Recognition of a Bacterial Plasmid Stabilization Protein by an Antibody Fv

A negatively charged glutamate, set in a loop just beyond a run of aromatic residues, marked the site studied on a bacterial plasmid stabilization protein.

Target sequence: MTIIKDVYFMNRLYIILRYIARDKKSASKKFENELNQKIKALIDSPYKYRASYYFESNEYRDLIYHGYTIIYKVQSDKILVLDIFKWQEK

Starting Fv: VH: EVQLVESGGGLVQPGRSLKLSCLASGSPISSLAMKWIRQAPGKGLEWVASILAGSDTTYYADTVKGRFTISRDNARNTLYLQMTSLRSEDTALYYCAAKKVIDRNVTLAFWGPGTVVTVSS VL: EIVLTQSPTTMAASPGEKVTLNCLASSSVSDITWYQQKSGASPKLWIYGTSKLASGVPNRFSGSGSGTSYSLAISSMEAEDVATYYCLHKDENYRYTFGAGTKLELK

Modelled complex:
């Protein structure tokens, strides 16, 4: 089972990392490293996180990390990491 | 385009059972998140039950929990609502409603015309 | 559990009038969906994500709000807008809560 990161996810992650780095570069690196480890760990536990609030499907999952939501899809041979965004407190 | 058609409604006595069907066309039911919504005569909309796409994970309104069972058969492209221990307050027009799983920000966009259930002595 | 209170229960408007329908949540919610239901018809998705118009919805409709207070507005009432409008909230367990509806009539 492999992890594939969608270009949309990578682009939005880059924006988030740049935002954090403007405040503190070490915090941005820590964020990236910890997030990558959590994503890598999905190979061993693909269904660890809840079914996605947005998709209402068992195959789509919401990983929560420091107030960010990472949407990923579980397929038989791969995990597609699709998006990252901040949860809106409305 | 996704189309939904409900059937199986009718007049039944309190305490009896009834099974509703919702036939989907234009998309595999496996790609839909589906729900039963009901509307009592002259009243508003009430959510009854949900089933997640890609699993048998189900959720129920408190008013029907333990009495109603939502299920689907992917091979027949059909959603079901098994109703037992029916009460007069279950009298309503029952809608089958769905969203495409891929449409992440959209709620129930596809609705059938509904099937009437009347629970009366 | 969230309760959605719609006001007014019934409203009448003349052609060309601005209309505002309100949906008050008992506690803060992330967004609200609106459905239009004409007499004898199934509900139609009208506004989703608080402010996004569903396909085919005229631009005179808008949605807004945040926290507990949400609204659907019609900038200029037309006869075809006569319907009952329902607001909806979806929770994290995919439970749907509808408001009781606002019946919009032509004056």
């Amino acid at each position: 089972m492999t992890i594939i990161k969608d270009v949309y996810f990578m682009n939005r992650l880059y924006i988030i990392l740049r935002y954090i780095a403007r405040d503190k570069k070490s915090a941005s690196k820590k964020f990236e490293n910890e997030l990558n480890q959590k994503i890598k760990a999905l190979i061993d536990s693909p269904y660890k996180y809840r079914a996605s609030y947005y998709f209402e499907s068992n195959e789509y999952r919401d990983l929560i990390y420091h107030g960010y939501t990472i949407i990923y899809k579980v397929q038989s041979d791969k995990i597609l990491v699709l998006d990252i965004f901040k949860w809106q407190e409305k | 385009e996704v189309q939904l058609v409900e059937s199986g409604g009718g007049l039944v006595q309190p305490g009896r059972s009834l099974k509703l069907s919702c036939l989907a066309s234009g998309s595999p039911i496996s790609s839909l998140a589906m729900k039963w919504i009901r509307q009592a005569p002259g009243k508003g909309l009430e959510w009854v039950a949900s089933i997640l796409a890609g699993s048998d994970t189900t959720y129920y309104a408190d008013t029907v929990k333990g009495r109603f069972t939502i299920s689907r058969d992917n091979a027949r492209n059909t959603l079901y609502l098994q109703m037992t221990s029916l009460r007069s307050e279950d009298t309503a027009l029952y809608y089958c409603a769905a969203k495409k799983v891929i449409d992440r920000n959209v709620t129930l966009a596809f609705w059938g015309p509904g099937t009437v259930v009347t629970v009366s002595s | 559990e969230i309760v959605l209170t719609q006001s007014p229960t019934t409203m009448a408007a003349s052609p060309g009038e601005k209309v505002t329908l309100n949906c008050l949540a008992s506690s803060s919610v992330s967004d609200i969906t609106w459905y239009q239901q004409k007499s004898g018809a199934s509900p139609k998705l009208w506004i989703y994500g608080t402010s996004k118009l569903a396909s085919g919805v005229p631009n005179r409709f808008s949605g807004s709000g945040s926290g507990t207070s949400y609204s659907l507005a019609i900038s200029s009432m037309e006869a075809e807008d006569v319907a009952t409008y329902y607001c909806l909230h979806k929770d994290e367990n995919y439970r749907y809560t509808f408001g009781a509806g606002t019946k919009l009539e032509l004056k």

Numbering runs sequentially along each chain, rather than by an antibody convention. All structures and effects on binding were computed, and none was tested by experiment.

In the starting model, that glutamate, target Glu56, formed salt bridges with heavy Lys35 and light Lys90. Light CDR3 lay along target Arg50 to Tyr53, heavy CDR2 met target Glu56 to Asn58, and heavy CDR3 covered target Tyr54 and Phe55. This design was the first running best.

(1) Light Lys90Pro replaced a CDR3 lysine that paired with target Glu56 and hydrogen-bonded to the backbone of target Tyr53. As a result, much of the predicted affinity was lost. The variant could not be placed reliably on the target. Proline lacks both the charge and the backbone NH of lysine, and either loss may have mattered.

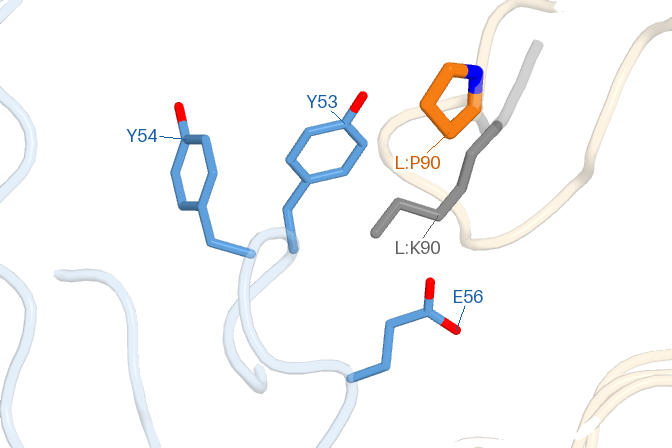
Light Lys90Pro near target Tyr53, Tyr54 and Glu56, with the old side chain gray, the new one orange and target residues blue. Each close-up shows one of several predicted models, with close polar atoms joined by dashes; only those that persist from model to model count as bonds in the text.

(2) Light Glu92Tyr and Tyr94Leu were made together in CDR3. The glutamate's backbone had bonded to target Arg50, while the tyrosine had bonded to the backbone of target Ala51 and touched Ser52, Tyr53 and Glu56. Grafting the pair onto the running best improved its predicted grip, and both were carried forward. Both new side chains rested against target Tyr53, and the leucine also met Glu56. Covering the aromatic ring may have outweighed the lost hydrogen bonds, though neither mutation could be credited alone.

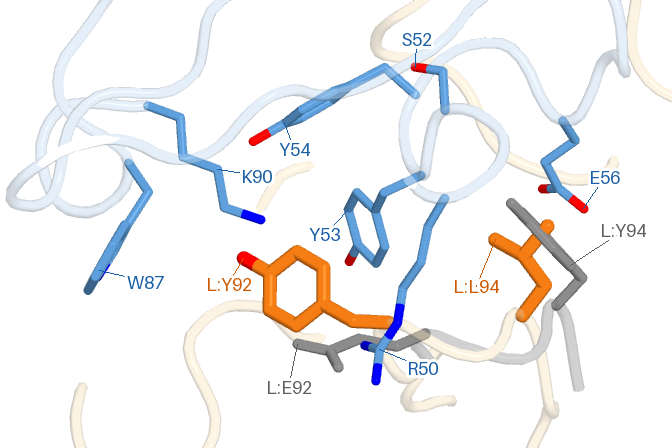
Light Glu92Tyr and Tyr94Leu with target Arg50, Ser52, Tyr53 and Glu56.

(3) Light Lys90Pro was tried on this new background, where the lysine still engaged target Tyr53 and Glu56. The variant was expected to bind far more weakly than the running best. Proline kept a backbone hydrogen bond to target Tyr53 but lost the salt bridge. Fresh contacts, from light Asp31 to target Tyr53 and light Tyr92 to target Arg50, apparently could not compensate.

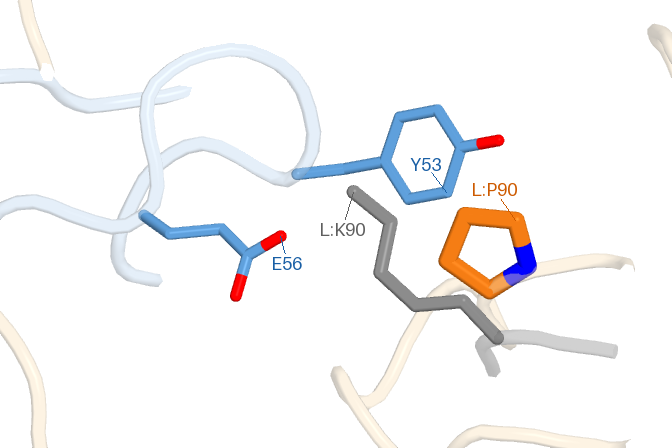
Light Lys90Pro beside target Tyr53 and Glu56.

(4) Light Leu94Ile exchanged the leucine lying against target Tyr53 and Glu56 for its isomer. Relative to the running best, it was predicted to bind worse. Isoleucine touched the same residues, so the contacts did not explain the difference. Its branch at the beta carbon, next to the backbone, may have fitted the loop less well.

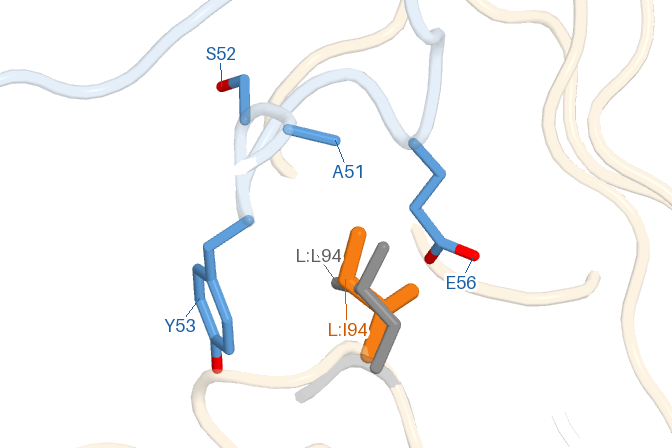
Light Leu94Ile with target Ala51, Ser52, Tyr53 and Glu56.

(5) Heavy Met34Val altered a CDR1 residue that had no lasting contact with the target. Predicted affinity was gained as a result, and the variant became the running best. Valine also stayed clear of the target, but heavy Leu52 now reached target Ala51, Ser57 and Asn58. This position usually faces the domain core, so repacking there may have adjusted the neighboring CDR2.

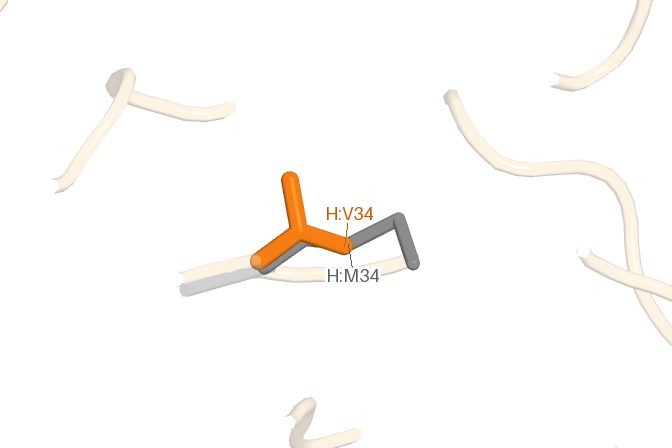
Heavy Met34Val, with no target residue near enough to be drawn.

(6) Light Tyr96Glu replaced a CDR3 tyrosine that touched and hydrogen-bonded to target Glu56. Grafting it onto the running best loosened the modeled grip. The new carboxylate sat close to that of target Glu56, probably substituting repulsion for a favorable bond.

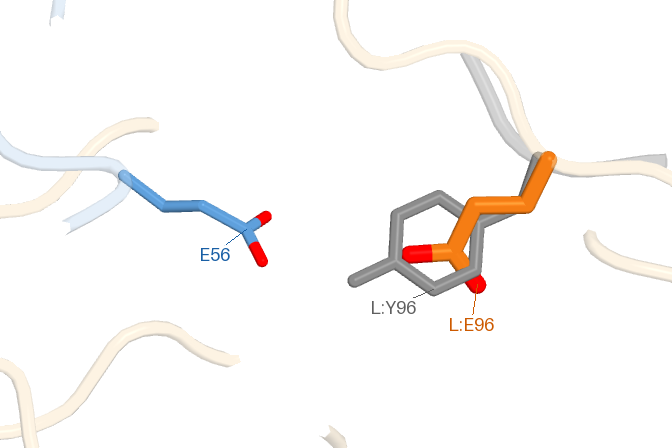
Light Tyr96Glu and target Glu56.

(7) Heavy Leu52Arg changed the CDR2 leucine lying among target Ala51, Glu56, Ser57 and Asn58. Far weaker binding than that of the running best was predicted. Arginine touched target Ala51 and bonded to the backbone of Ser52, but gave up the other contacts and formed no salt bridge with Glu56. A long, charged chain seemed ill suited to a space that a compact hydrocarbon had filled.

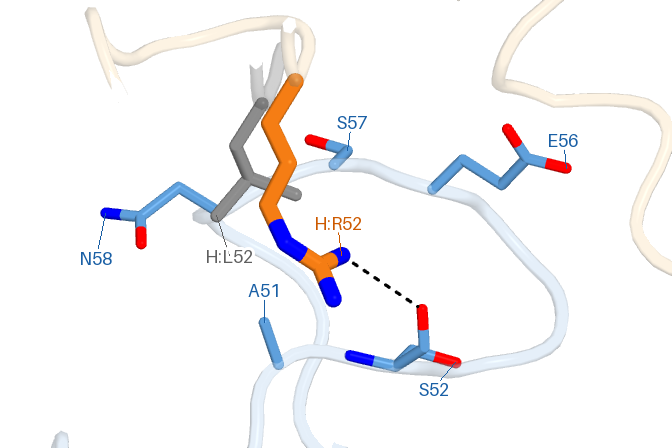
Heavy Leu52Arg among target Ala51, Ser52, Glu56, Ser57 and Asn58.

(8) Heavy Ile102Trp was combined with light Tyr92Val. The isoleucine, in CDR3, had only grazed target Phe55, and the tyrosine had leaned on target Arg50 and Tyr53. Compared with the running best, the pair was predicted to bind worse. Tryptophan remained marginal despite its size, while valine kept target Arg50 and traded Tyr53 for Trp87. Uncovering target Tyr53 was a plausible cost, although the mutations were not separated.

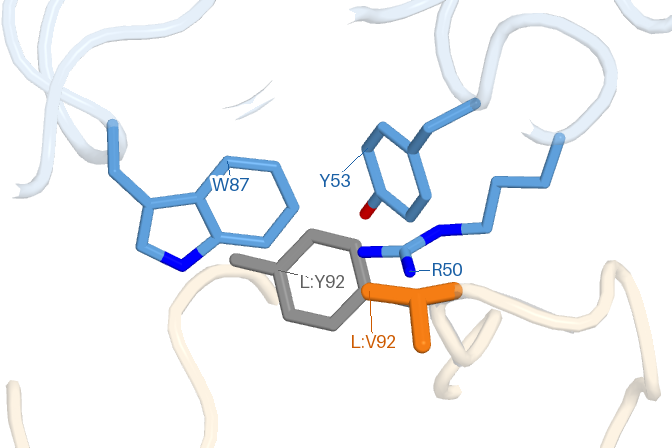
Light Tyr92Val with target Arg50, Tyr53 and Trp87.

(9) Heavy Ala53Thr enlarged a CDR2 alanine that touched target Ser57 and shared a backbone hydrogen bond with target Asn58. With this mutation, predicted affinity was lost. Threonine kept that bond and added one to target Ser57, and light Tyr92 bonded to target Trp87. However, the snug contact with target Ser57 disappeared and heavy Leu52 left target Ala51, suggesting that the beta branch disturbed the local fit.

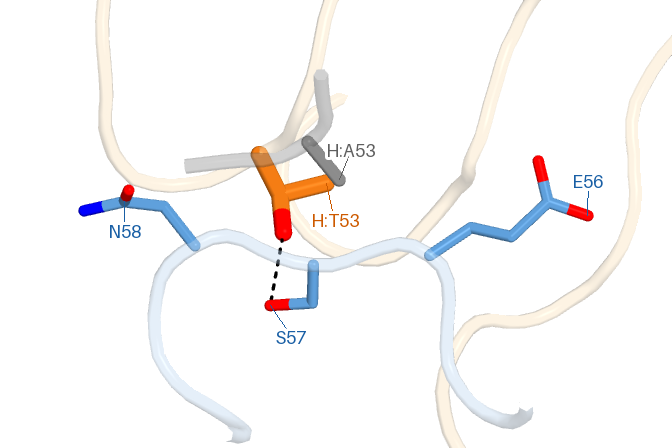
Heavy Ala53Thr beside target Glu56, Ser57 and Asn58.

(10) Light Leu94Phe put a ring in place of the leucine contacting target Tyr53 and Glu56. Grafting it onto the running best left the predicted grip about unchanged, and leucine was retained. Phenylalanine kept both contacts and extended to target Ala51 and Ser52. The position evidently had room for a larger group, but the added surface brought no clear return.

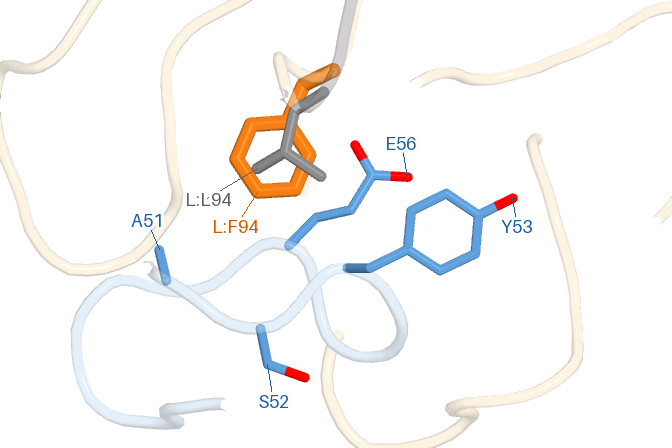
Light Leu94Phe with target Ala51, Ser52, Tyr53 and Glu56.

(11) Light Leu94Val shortened the same side chain, which spanned target Tyr53 and Glu56. The variant was expected to show weaker binding than the running best. Valine met only target Glu56, which heavy Lys99 now touched as well. Lost reach may have contributed, but isoleucine had reached target Tyr53 and also fared worse, pointing to their shared beta branch.

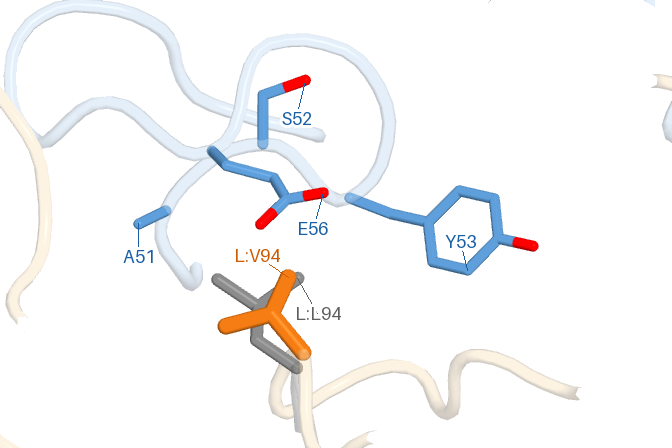
Light Leu94Val near target Ala51, Ser52, Tyr53 and Glu56.

(12) Heavy Ala33Gly and Leu52Ser trimmed two side chains. The CDR1 alanine had brushed target Glu56, and the leucine had contacted target Ala51 and Glu56 to Asn58. Relative to the running best, the pair was predicted to bind much worse. No dependable binding arrangement emerged. Loss of the leucine's nonpolar bulk was a likely cause, but added flexibility from glycine could not be excluded.

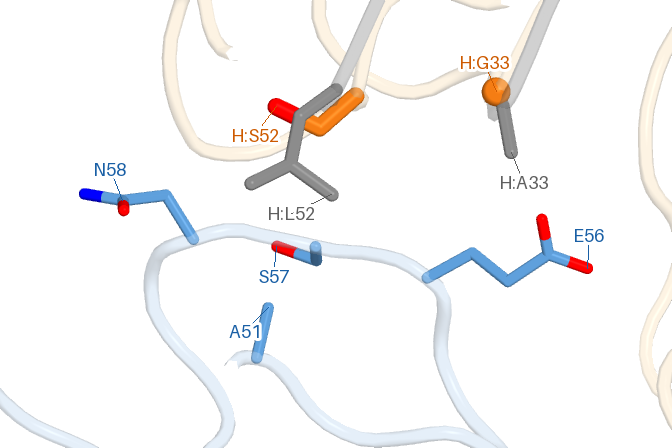
Heavy Ala33Gly and Leu52Ser, laid onto the earlier design's pose, with target Ala51, Glu56, Ser57 and Asn58.

(13) Heavy Asp103Pro, in CDR3, accompanied light Ser30Leu, in CDR1. The aspartate had been at the fringe of target Tyr54, and the serine against target Trp87. As a result of the pair, computed affinity fell. Proline made no persistent contact, and leucine met target Tyr53 instead of Trp87. Heavy CDR3 gained contacts with target Phe55 and Glu56, but heavy Leu52 lost target Ala51 and Asn58, and light Lys90 sat less closely against target Glu56. Either mutation might have caused this shift.

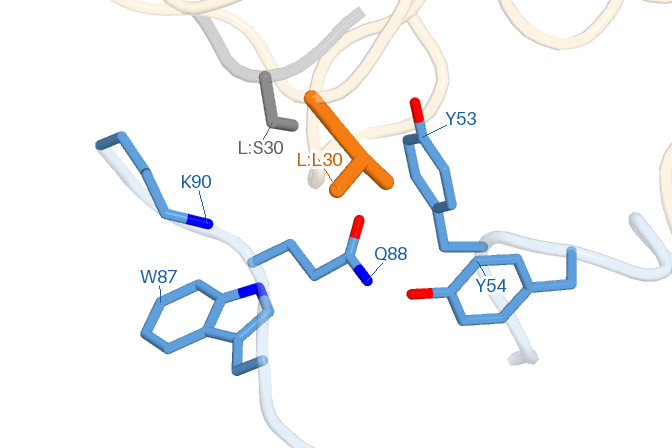
Light Ser30Leu with target Tyr53, Tyr54 and Trp87.

(14) Light Lys90Phe substituted an aromatic ring for the lysine that engaged target Tyr53 and Glu56. Grafting it onto the running best greatly loosened the predicted grip. Phenylalanine still lay against target Tyr53 and kept a backbone bond to it, but lost Glu56 altogether. Since two very different neutral residues had now fared badly here, the missing salt bridge was the likeliest common cause.

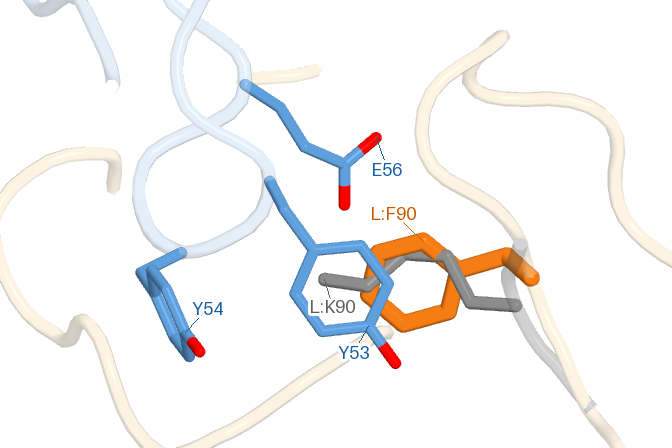
Light Lys90Phe near target Tyr53, Tyr54 and Glu56.

(15) Heavy Leu52Asp placed an acid where leucine touched target Ala51, Glu56, Ser57 and Asn58. The variant was expected to bind much more weakly than the running best. Aspartate bonded to the backbone of target Ser57 and Asn58 but lost Ala51 and Glu56, and heavy Ala53 lost its backbone bond to target Asn58. Heavy Arg104 also approached the like-charged target Arg12. As with arginine at heavy position 52, new hydrogen bonds seemed a poor exchange for a nonpolar fit.

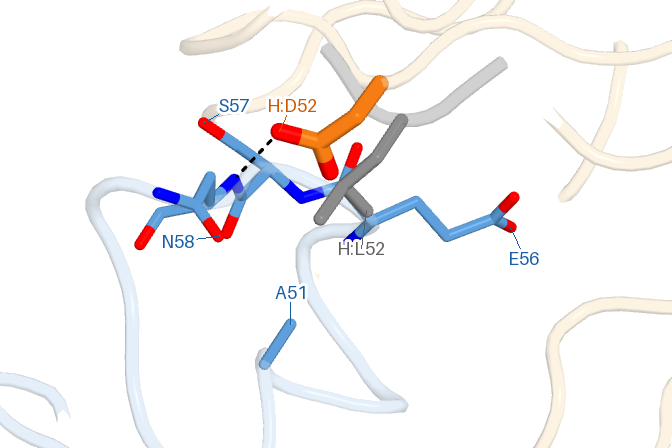
Heavy Leu52Asp among target Ala51, Glu56, Ser57 and Asn58.

(16) Heavy Ala53Asn introduced an amide at the alanine that touched target Ser57 and paired with the backbone of target Asn58. Relative to the running best, it was predicted to bind better, and it was carried forward. Asparagine kept both interactions and added a hydrogen bond to target Ser57. Heavy Lys99 replaced heavy Leu52 against target Glu56, and light Ser30 bonded to target Lys90. Threonine had also bonded to target Ser57, so the advantage probably lay in doing so while staying closely packed.

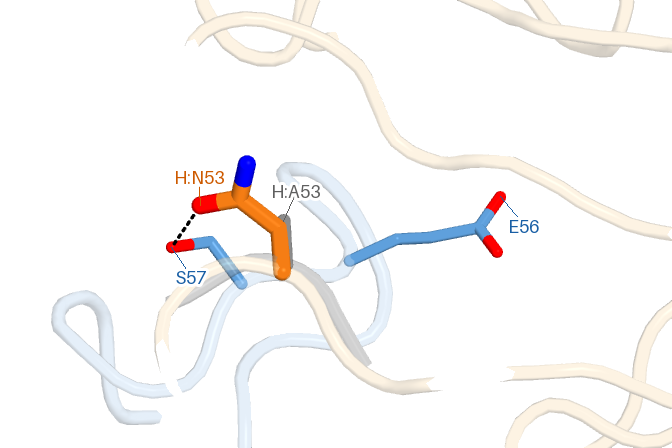
Heavy Ala53Asn beside target Glu56 and Ser57.

(17) Heavy Gly54Asn and light Thr50Ala changed the CDR2 of each chain, at residues that had only skimmed target Asn58 and target Lys90, respectively. Predicted affinity was lost as a result. The asparagine bonded to target Glu59, while the alanine made no regular contact. Heavy Asn53 still bonded to target Asn58, but no longer backbone to backbone, and heavy Val101 left target Phe55. Glycine may have allowed a favorable turn, though its role was not isolated.

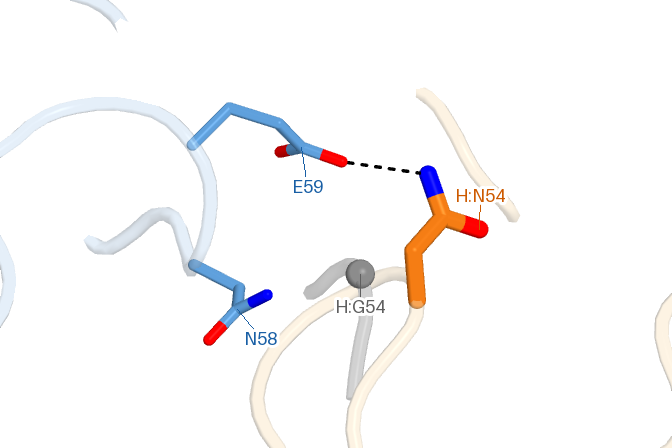
Heavy Gly54Asn with target Asn58 and Glu59.

(18) Heavy Asn53Thr and Ser55Asp altered the CDR2 asparagine that engaged target Ser57 and Asn58 and the serine resting against target Asn58. Grafting both onto the running best sharply loosened its modeled grip. Aspartate added a hydrogen bond to target Asn58, but threonine again sat less closely against target Ser57, and heavy Leu52 again lost target Ala51. Light Ser30 also released target Lys90. Threonine had been unfavorable alone and probably contributed, while the aspartate's share remained unknown.

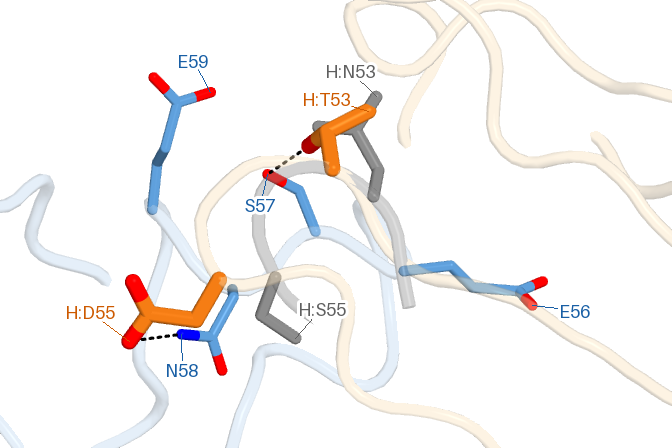
Heavy Asn53Thr and Ser55Asp with target Glu56, Ser57, Asn58 and Glu59.

The best design overall was variant 16, which carried heavy Met34Val and Ala53Asn with light Glu92Tyr and Tyr94Leu. It was predicted to bind far better than the starting Fv, and its interface was modeled with confidence.

Final Fv: VH: EVQLVESGGGLVQPGRSLKLSCLASGSPISSLAVKWIRQAPGKGLEWVASILNGSDTTYYADTVKGRFTISRDNARNTLYLQMTSLRSEDTALYYCAAKKVIDRNVTLAFWGPGTVVTVSS VL: EIVLTQSPTTMAASPGEKVTLNCLASSSVSDITWYQQKSGASPKLWIYGTSKLASGVPNRFSGSGSGTSYSLAISSMEAEDVATYYCLHKDYNLRYTFGAGTKLELK

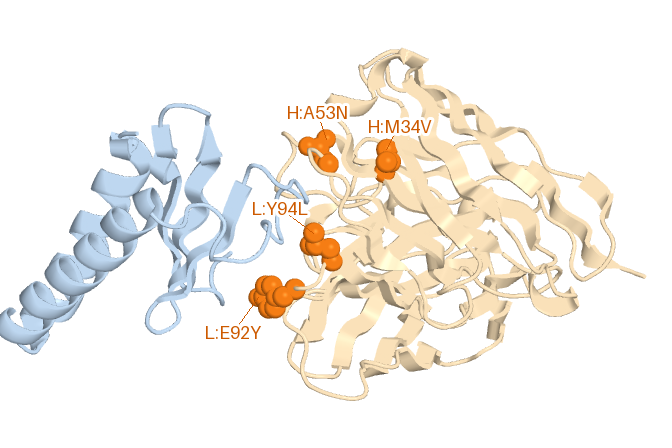
The final complex, with the target pale blue, the binder pale orange and side chains that differ from the start as orange spheres.

The predictions favored a binder that surrounded target Glu56 with positive charges and hydrogen-bond donors: light Lys90, light Tyr96 and heavy Lys35, the last never varied. They favored covering target Tyr53 with light Tyr92 and with leucine or phenylalanine at light 94. Against target Ser57 and Asn58, they favored nonpolar leucine at heavy 52 and asparagine at heavy 53, supported indirectly by valine at heavy 34. Heavy Val101 and Arg104 covered the target's other aromatic residues in that region, and the arginine paired with target Asp83, though neither was tested.

The predictions disfavored neutral residues at light 90, an acid at light 96, either charge at heavy 52, and beta branching at light 94 or heavy 53. An added hydrogen bond appeared worthwhile chiefly when the packing and backbone pairing around it survived.